Residue replacements in a minibinder against Lacticaseibacillus acetyl-CoA carboxylase

The target is acetyl-CoA carboxylase from Lacticaseibacillus, possibly a single domain of it.

Target sequence: MTITQDIQLINQRIDTHFTRRHNTQYWLTAVYDRYDHCFNFFFWSHQRGFRQRSVPLHSLATTDIDAFAAVIAGIQAHTHLTIAYYGFTKERWPATGALIQKRPRDIETNAGLPF

Starting binder sequence: EVRVEAAPGGREVVRFALDDGVVVVNAPRTFSAESLIIFLRHLRDGRVSPEDHEVVDAEDPSRRARVLDVTDPPPVSSASVDEELADELRRALR

Co-folded model of the target and the binder:
Amino acid sequence: MTITQDIQLINQRIDTHFTRRHNTQYWLTAVYDRYDHCFNFFFWSHQRGFRQRSVPLHSLATTDIDAFAAVIAGIQAHTHLTIAYYGFTKERWPATGALIQKRPRDIETNAGLPF
Amino acid sequence: EVRVEAAPGGREVVRFALDDGVVVVNAPRTFSAESLIIFLRHLRDGRVSPEDHEVVDAEDPSRRARVLDVTDPPPVSSASVDEELADELRRALR
């Protein structure tokens, strides 16, 4: 699957699930899985008074940060949903050199996720 | 090891081992294996509370899965959902 195909699949799946319900928060997460050498993308929704829901959108089978950044750019061109990043401690965006996770110590353990 | 058992209403109970633990998921028979594989990798990393969470199929919003049981808490662990387990899951669901 090409990078363009990865972006198209993710964005199609976002549109399928983003239904804009009342009292519902929506966001995306991107996870660098160093154990399985992939980047995982999730669509989240949490309607007040209901269980949180996640949609495992896609897994990008690479550790290439340039490929990841290209996919993120394609997502950001499509949606204004906030993207939270996990597993990117000390990793930097190739284009700017800025840290991907602005607070590297926010998630020193997996239990520190915003769930 | 992946085992699939029938459940009421055309759903399935999927049992699979992750490191030293067992995860039990209730899902419709048609639930996407890819969605479960991605979820399992996320669960292994301890990024979800199983009791307060539903997983939704990436292809079809009407297909939802719930974690019924986790024998051990998802560890901060080097273990992975490897390709062999992923292939077993793909075969077991569809």
């Amino acid at each position: 699957m090409t990078i363009t195909q990865d972006i198209q699949l993710i964005n199609q799946r976002i549109d399928t699930h983003f239904t804009r319900r009342h009292n519902t928060q929506y966001w995306l997460t991107a996870v660098y899985d160093r154990y399985d050498h992939c980047f995982n993308f999730f669509f989240w929704s949490h309607q007040r008074g209901f269980r949180q829901r996640s949609v495992p959108l896609h897994s990008l089978a690479t550790t290439d940060i340039d490929a990841f950044a290209a996919v993120i750019a394609g997502i950001q061109a499509h949606t204004h949903l906030t993207i939270a990043y996990y597993g990117f401690t000390k990793e930097r965006w190739p284009a700017t050199g800025a840290l991907i996770q602005k607070r590297p110590r926010d998630i020193e353990t997996n239990a520190g996720l915003p769930f | 090891e992946v085992r699939v058992e029938a459940a009421p209403g055309g759903r399935e109970v999927v049992r699979f081992a992750l490191d030293d633990g067992v995860v039990v998921v209730n899902a419709p028979r048609t639930f996407s294996a890819e969605s479960l594989i991605i979820f399992l990798r996320h669960l292994r990393d301890g990024r979800v509370s199983p009791e307060d969470h539903e997983v939704v199929d990436a292809e079809d919003p009407s297909r939802r899965a719930r974690v019924l049981d986790v024998t051990d808490p998802p560890p901060v662990s080097s273990a992975s959902v490897d390709e062999e387990l992923a292939d077993e899951l793909r075969r077991a669901l569809r």

All structures and outcomes described here are computed predictions, and none has been tested experimentally.

The first binder mutant, Ser35→Thr + Val48→Pro + Arg66→Lys, is predicted to bind far more weakly than the starting design, which remains the baseline. Originally, helical Ser35 rests against target Pro56, loop residue Val48 meets target Trp44, and Arg66 lies near the similarly charged target Arg51. The mutant cannot be placed reliably on the target, so its contacts are unknown. Branching at position 35 or a rigid proline in the loop could spoil the fit.

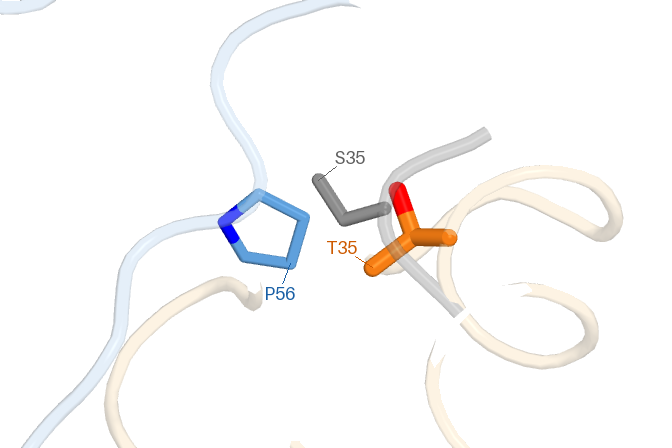
Ser35→Thr is overlaid on the baseline pose beside target Pro56, with the old side chain gray, the new one orange and the target blue. Each close-up shows one of several predicted models, with close polar atoms joined by dashes; some don't hold up in repeat predictions, and the text doesn't count them.

Gly46→Gln + Ala58→Leu sharply decreases predicted affinity. Both positions lie in binder loops: Gly46 grazes target Leu113, while Ala58 sits against target Arg13 and hydrogen bonds through its backbone to target His17. No dependable complex emerges, perhaps because one or both sites lack room for a larger residue.

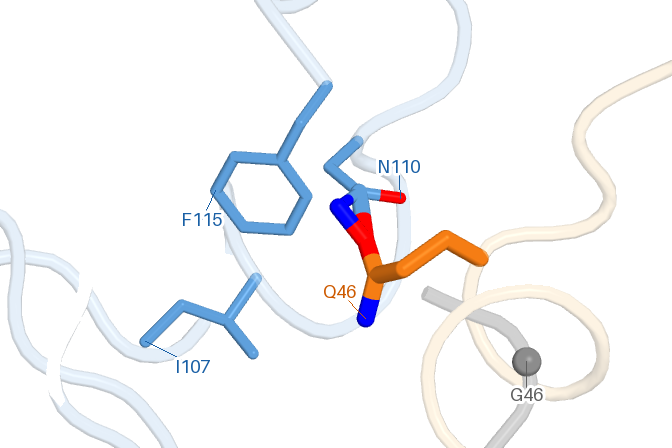
Gly46→Gln is shown with target Ile107, Asn110 and Phe115.

With Asp57→Ser + Glu59→Gln + Ser77→Asn, predicted binding is much weaker and the binding mode uncertain. In the baseline loops, the Asp57 backbone hydrogen bonds to target His17, Glu59 forms a salt bridge with target Arg13, and Ser77 just reaches target Tyr35. Neutral glutamine cannot keep the salt bridge, a plausible cost that is not separable from the other replacements.

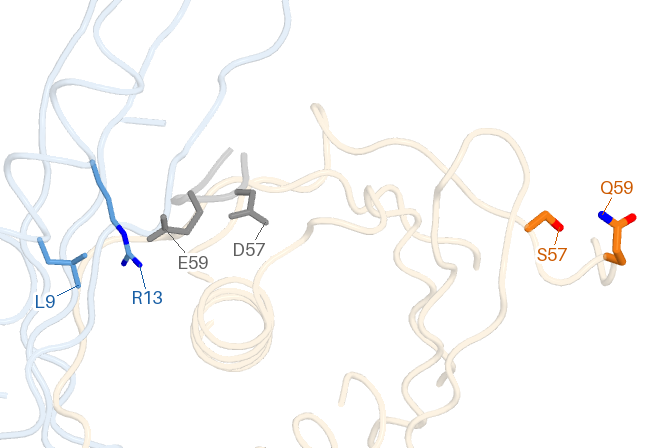
Glu59→Gln and Asp57→Ser are overlaid on the baseline pose near target Leu9 and Arg13.

Pro61→Ser + Ser80→Ile is far less likely to bind, by the model. Of these loop residues, Pro61 lies against target Thr16 and His17, and Ser80 hydrogen bonds to target Asp36. The mutant has no trustworthy placement. Serine may loosen a loop that proline holds in shape, and isoleucine has no hydroxyl to offer.

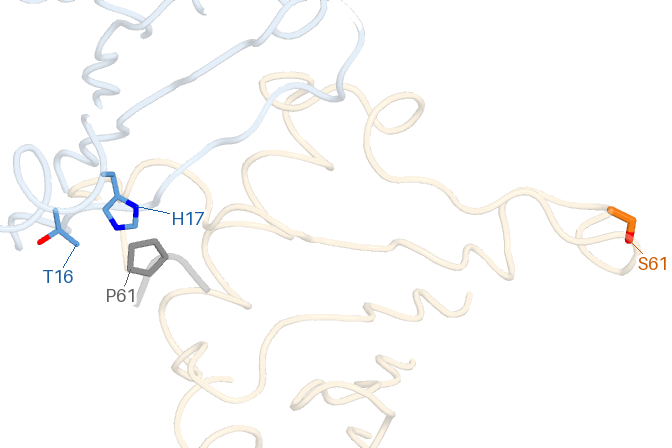
Pro61→Ser is overlaid on the baseline pose beside target Thr16 and His17.

Gly46→Val + Ala58→Val is predicted to weaken binding greatly. The model cannot settle on a complex, leaving the contacts of position 58 with target Arg13 and His17 unconfirmed. Valine is shorter than the glutamine and leucine tried earlier, but it branches close to the backbone and may still crowd these loops.

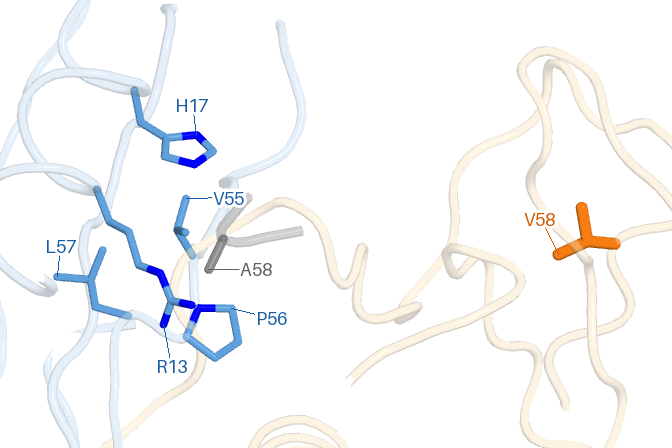
Ala58→Val is overlaid on the baseline pose among target Arg13, His17, Val55, Pro56 and Leu57.

For Asp52→Glu + Ala58→Thr, predicted affinity falls steeply, and the new contacts cannot be assigned. Baseline loop residue Asp52 pairs with target Gln52 through a backbone hydrogen bond, which glutamate could in principle retain. Suspicion therefore falls on enlarging Ala58, although each mutant doing so carries a second replacement.

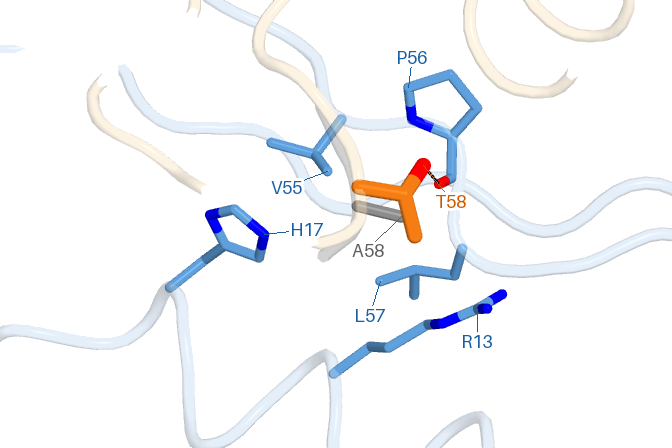
Ala58→Thr is shown with target Arg13, His17, Val55, Pro56 and Leu57.

Gly46→Ser + Arg47→Met gives much weaker predicted binding, with no well-defined complex. In the baseline, Arg47 extends from its loop to lie against target Tyr86 and Phe115. Methionine is also long but lacks the flat, positively charged tip that suits aromatic rings. Alternatively, the loop may need the backbone freedom of Gly46, as all three mutants replacing it fare badly.

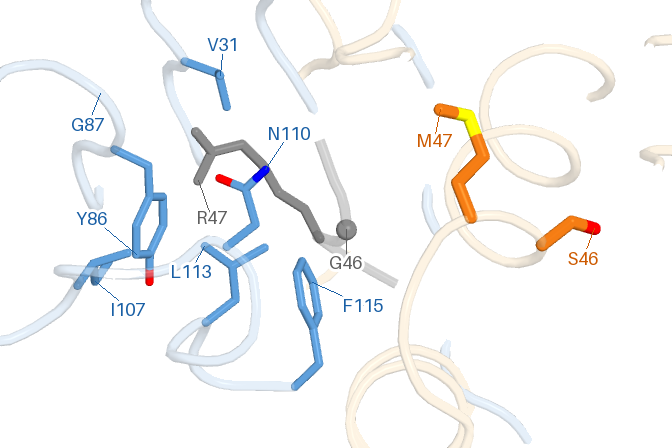
Arg47→Met and Gly46→Ser are overlaid on the baseline pose among target residues including Tyr86, Leu113 and Phe115.

Glu34→Thr + Val56→Ser + Arg64→Gln causes a large drop in predicted affinity and leaves the binder's position unresolved. Strand residue Val56 originally nestles among target His17, Arg53 and Val55 while its backbone pairs with target Ser54. Helical Glu34 only brushes target His58, and binder Arg64 sits near the positive target Arg53. Losing the nonpolar surface of valine may outweigh any relief from charge repulsion.

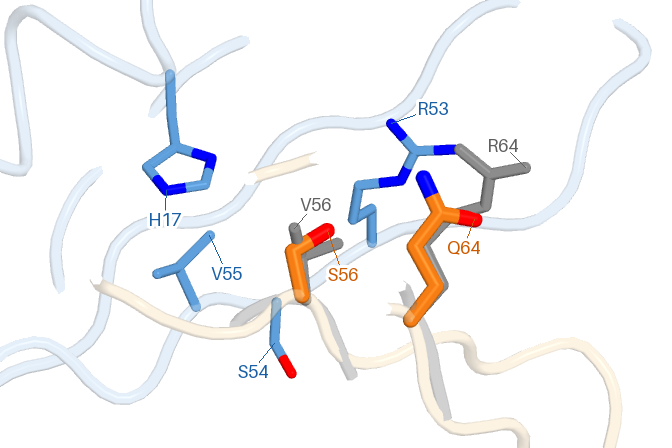
Val56→Ser and Arg64→Gln are shown with target His17, Arg53, Ser54 and Val55.

The mutant Phe39→Tyr + Glu54→Tyr is much less likely to bind, by the model, which finds no convincing arrangement for it. Helical Phe39 has only marginal contact with target Pro56. Glu54, in the binder's interface strand, makes backbone hydrogen bonds with target Gln52 and Ser54 and a salt bridge with target Arg53. Tyrosine removes a charge that may help hold the two strands in register.

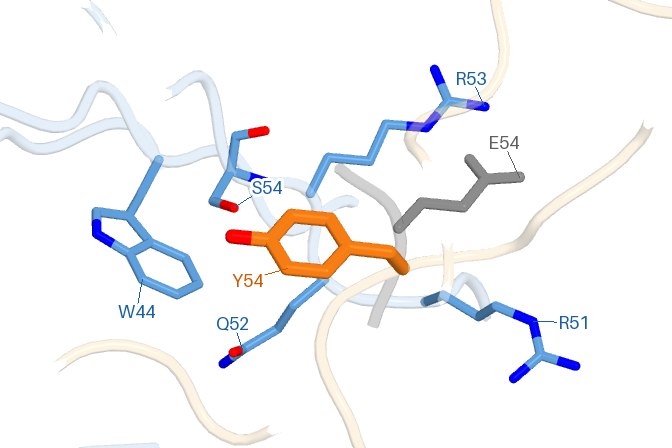
Glu54→Tyr is overlaid on the baseline pose with target Trp44, Arg51, Gln52, Arg53 and Ser54.

Arg47→Lys + Glu54→Asp + Asp60→Phe is predicted to weaken binding severely, and its contacts cannot be determined. The first two replacements conserve charge but alter shape. Lysine may lie less well than arginine against target Tyr86 and Phe115, and the shorter aspartate may not reach target Arg53. Binder Asp60 has no consistent partner on the target, though phenylalanine there could distort its loop.

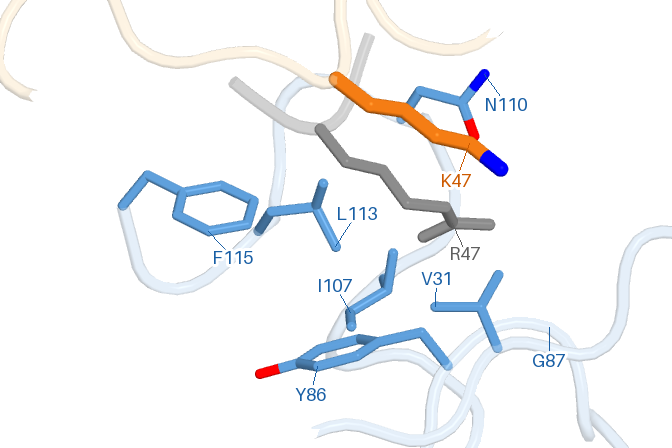
Arg47→Lys is overlaid on the baseline pose among target residues including Tyr86, Ile107 and Phe115.

Thr30→Ser + Leu68→Val is predicted to strengthen binding and becomes the baseline. Neither loop position contacts the target consistently, before or after. Elsewhere, binder Glu34 gains a hydrogen bond to target His58. The smaller side chains might let the binder settle differently, but no contact at the replaced sites explains the gain, and neither replacement can be credited alone.

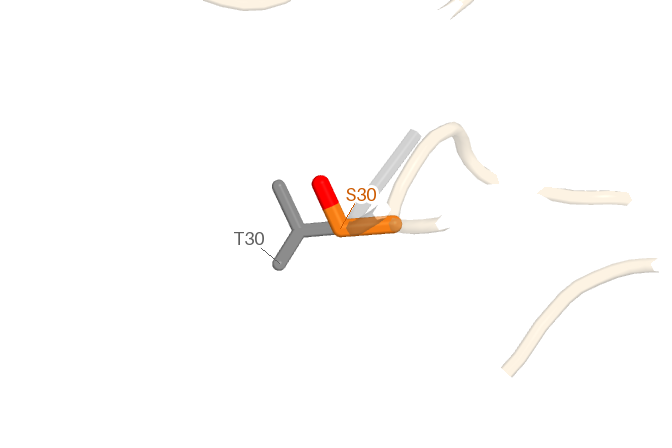
Thr30→Ser is shown with no target residue near enough to draw.

With Arg44→His + Val56→Leu, predicted affinity decreases greatly, and no reliable complex is found. In the baseline, helical Arg44 forms salt bridges with target Asp33 and Asp36 and leans on target Tyr35. Histidine, shorter and mostly neutral, is probably a poor match for this acidic patch. Binder Val56 fits against target Arg53 and Val55 and pairs with the backbone of target Ser54, an arrangement that the longer leucine could also disturb.

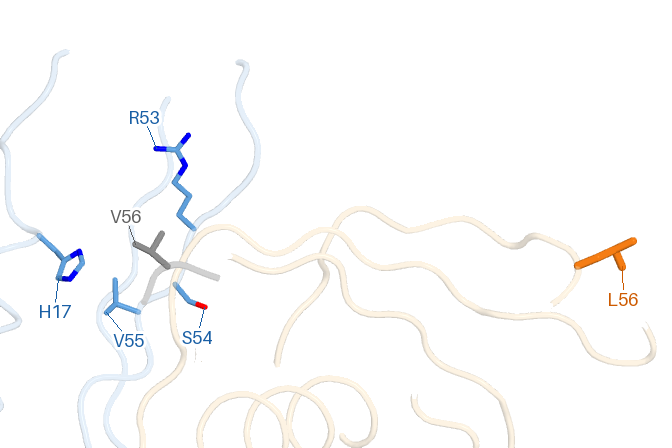
Val56→Leu is overlaid on the baseline pose with target His17, Arg53, Ser54 and Val55.

For Asn26→Glu + Ser80→Asp + Glu88→Arg, predicted affinity increases, and all three replacements join the baseline. Position 26, in a strand, and position 88, in the second helix, make no lasting target contact in either form. Position 80 gives up its hydrogen bond to target Asp36, so that bond appears dispensable. Along the interface helix, binder His42 now meets target Val31, while binder Arg41 loses contact with target Cys38. This suggests a small adjustment of the helix but does not clearly account for the improvement.

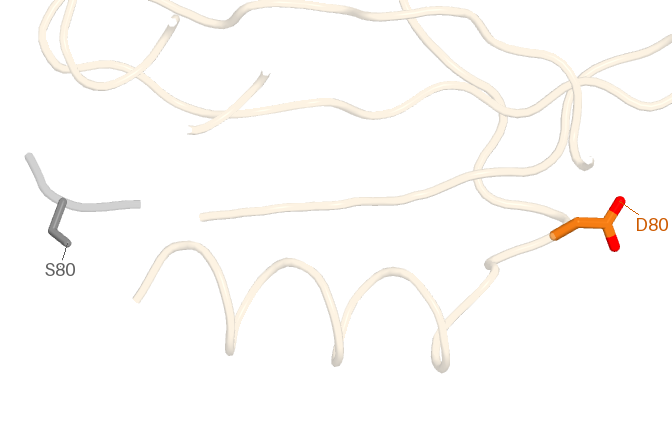
Ser80→Asp is shown with the previous binder overlaid on the mutant's pose and no target residue near enough to draw.

Asp45→Ser gives stronger predicted binding and is carried into the baseline. Asp45, at the end of the interface helix, holds a negative charge close to target Asp33 and Asp36, whereas the neutral serine makes no persistent contact. Nearby, binder Arg47 gains contact with target Tyr86 and a salt bridge with target Asp106, although binder Arg44 loses its salt bridge with target Asp33. Here the gain belongs to a single replacement, and relief of charge repulsion is the likely reason.

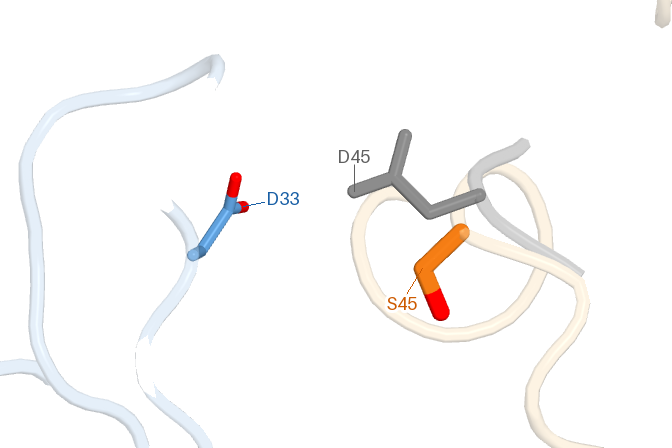
Asp45→Ser is shown beside target Asp33.

Asp52→Ser leaves predicted affinity essentially unchanged and is not kept. In the current baseline, this loop aspartate only skims target Arg51 and Gln52, and serine retains a light contact with the latter. Binder Arg47 loses its contact with target Tyr86 at no evident cost. The aspartate side chain thus seems to contribute little.

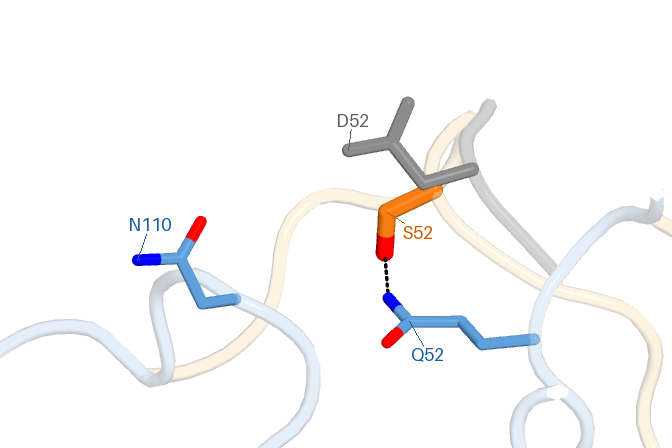
Asp52→Ser is shown with target Gln52 and Asn110.

By the model, Ser35→Ile + Arg44→Leu + Arg66→Tyr is far less likely to bind, and its placement is uncertain. Baseline Ser35 sits against target Pro56, Arg44 lies on target Tyr35 and forms a salt bridge with target Asp36, and strand residue Arg66 scarcely reaches target Arg51. Leucine cannot make that salt bridge. Isoleucine, like the threonine tried earlier, may also be too bulky at position 35.

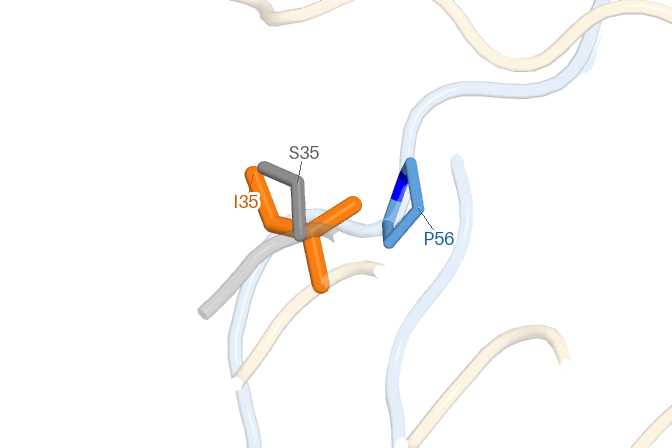
Ser35→Ile is overlaid on the baseline pose beside target Pro56.

Asp57→Thr is predicted to weaken binding drastically, leaving no well-defined complex. The baseline residue hydrogen bonds to target His17 only through its backbone, which threonine also has, so the contacts do not explain the loss. Aspartate often stabilizes turns, and it may hold this loop in the shape that brings binder Ala58, Glu59 and Pro61 against the target helix.

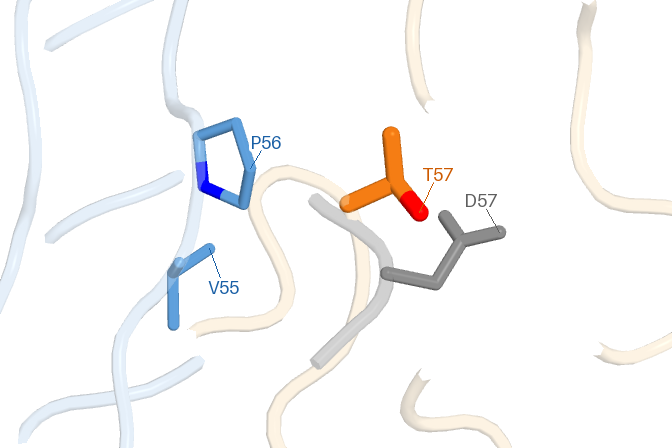
Asp57→Thr is overlaid on the baseline pose near target Val55 and Pro56.

With Asp52→Asn + Glu54→Lys + Arg66→Lys, predicted binding is far weaker. The binder shifts, and none of the three new residues keeps a regular target contact. Position 54 loses its backbone pairing with target Gln52 and Ser54 and its salt bridge with target Arg53. Binder Arg47 also parts from target Tyr86 and Asp106, and binder His53 from target Gln52. Because positions 52 and 66 make only slight contacts in the baseline, the charge reversal facing target Arg53 is the likeliest cause, though it is not tested alone.

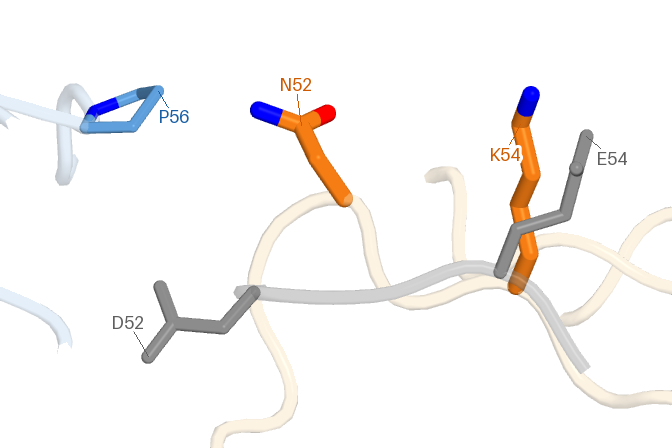
Glu54→Lys and Asp52→Asn are shown with target Pro56, with the baseline binder overlaid on the mutant's pose.

Glu59→Trp produces a large decrease in predicted affinity, and the mutant cannot be positioned with any certainty. Tryptophan cannot reproduce the salt bridge from this loop to target Arg13, and its ring adds considerable bulk. Together with the earlier mutant carrying glutamine here, the result suggests that the negative charge matters.

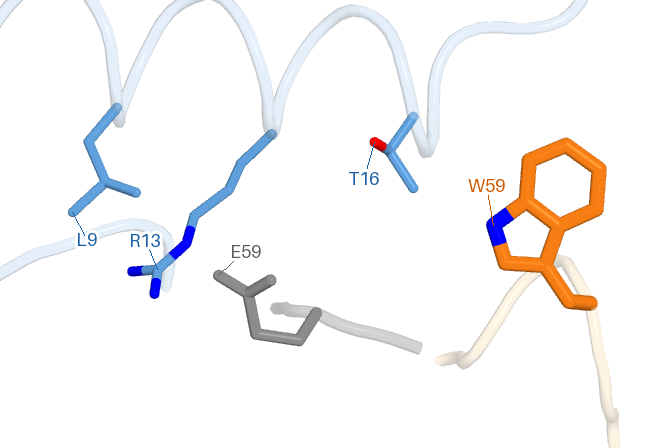
Glu59→Trp is overlaid on the baseline pose near target Leu9, Arg13 and Thr16.

The best design overall is Asn26→Glu + Thr30→Ser + Asp45→Ser + Leu68→Val + Ser80→Asp + Glu88→Arg. It is predicted to bind far more strongly than the starting design, and its interface is modelled with confidence.

Final binder sequence: EVRVEAAPGGREVVRFALDDGVVVVEAPRSFSAESLIIFLRHLRSGRVSPEDHEVVDAEDPSRRARVVDVTDPPPVSSADVDEELADRLRRALR

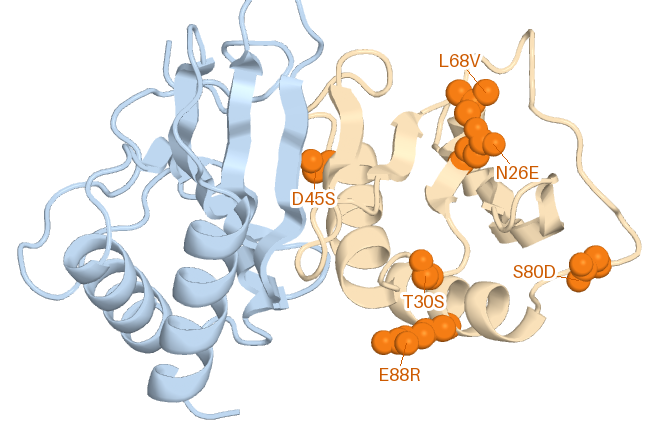
The whole final complex is shown with the target pale blue, the binder pale orange and the side chains that differ from the start as orange spheres.

For this target, the predictions favor a binder that engages through a strand, the loop after it and a helix. The strand pairs with the backbone of target Gln52 and Ser54. It offers His53 to target Trp44, a glutamate at position 54 to target Arg53, and a compact nonpolar valine at position 56 to target His17 and Arg53. The following loop does best with aspartate at 57, a small alanine at 58, an acidic Glu59 for target Arg13, and Pro61 against target Thr16 and His17. Single replacements support the preferences at 57 and 59, whereas those at 54, 56, 58 and 61 are inferred from combined mutants, and His53 is never varied.

On the binder helix, the favored pattern is a small Ser35 against target Pro56, positive Arg41 and Arg44 toward target Asp36, and a neutral serine at 45 beside that acidic patch. Binder Ile38 and His42 cover target Phe42, though they and Arg41 are untested by replacement. Just beyond the helix, a flexible Gly46 precedes Arg47, which reaches target Tyr86 and Asp106. The predictions argue against a negative charge at 45, a positive one at 54, added bulk at 35, 46 or 58, and loss of the charges at 44 and 59. They favor keeping the central contacts intact, removing repulsion at their edge and exploring positions with little direct contact with the target.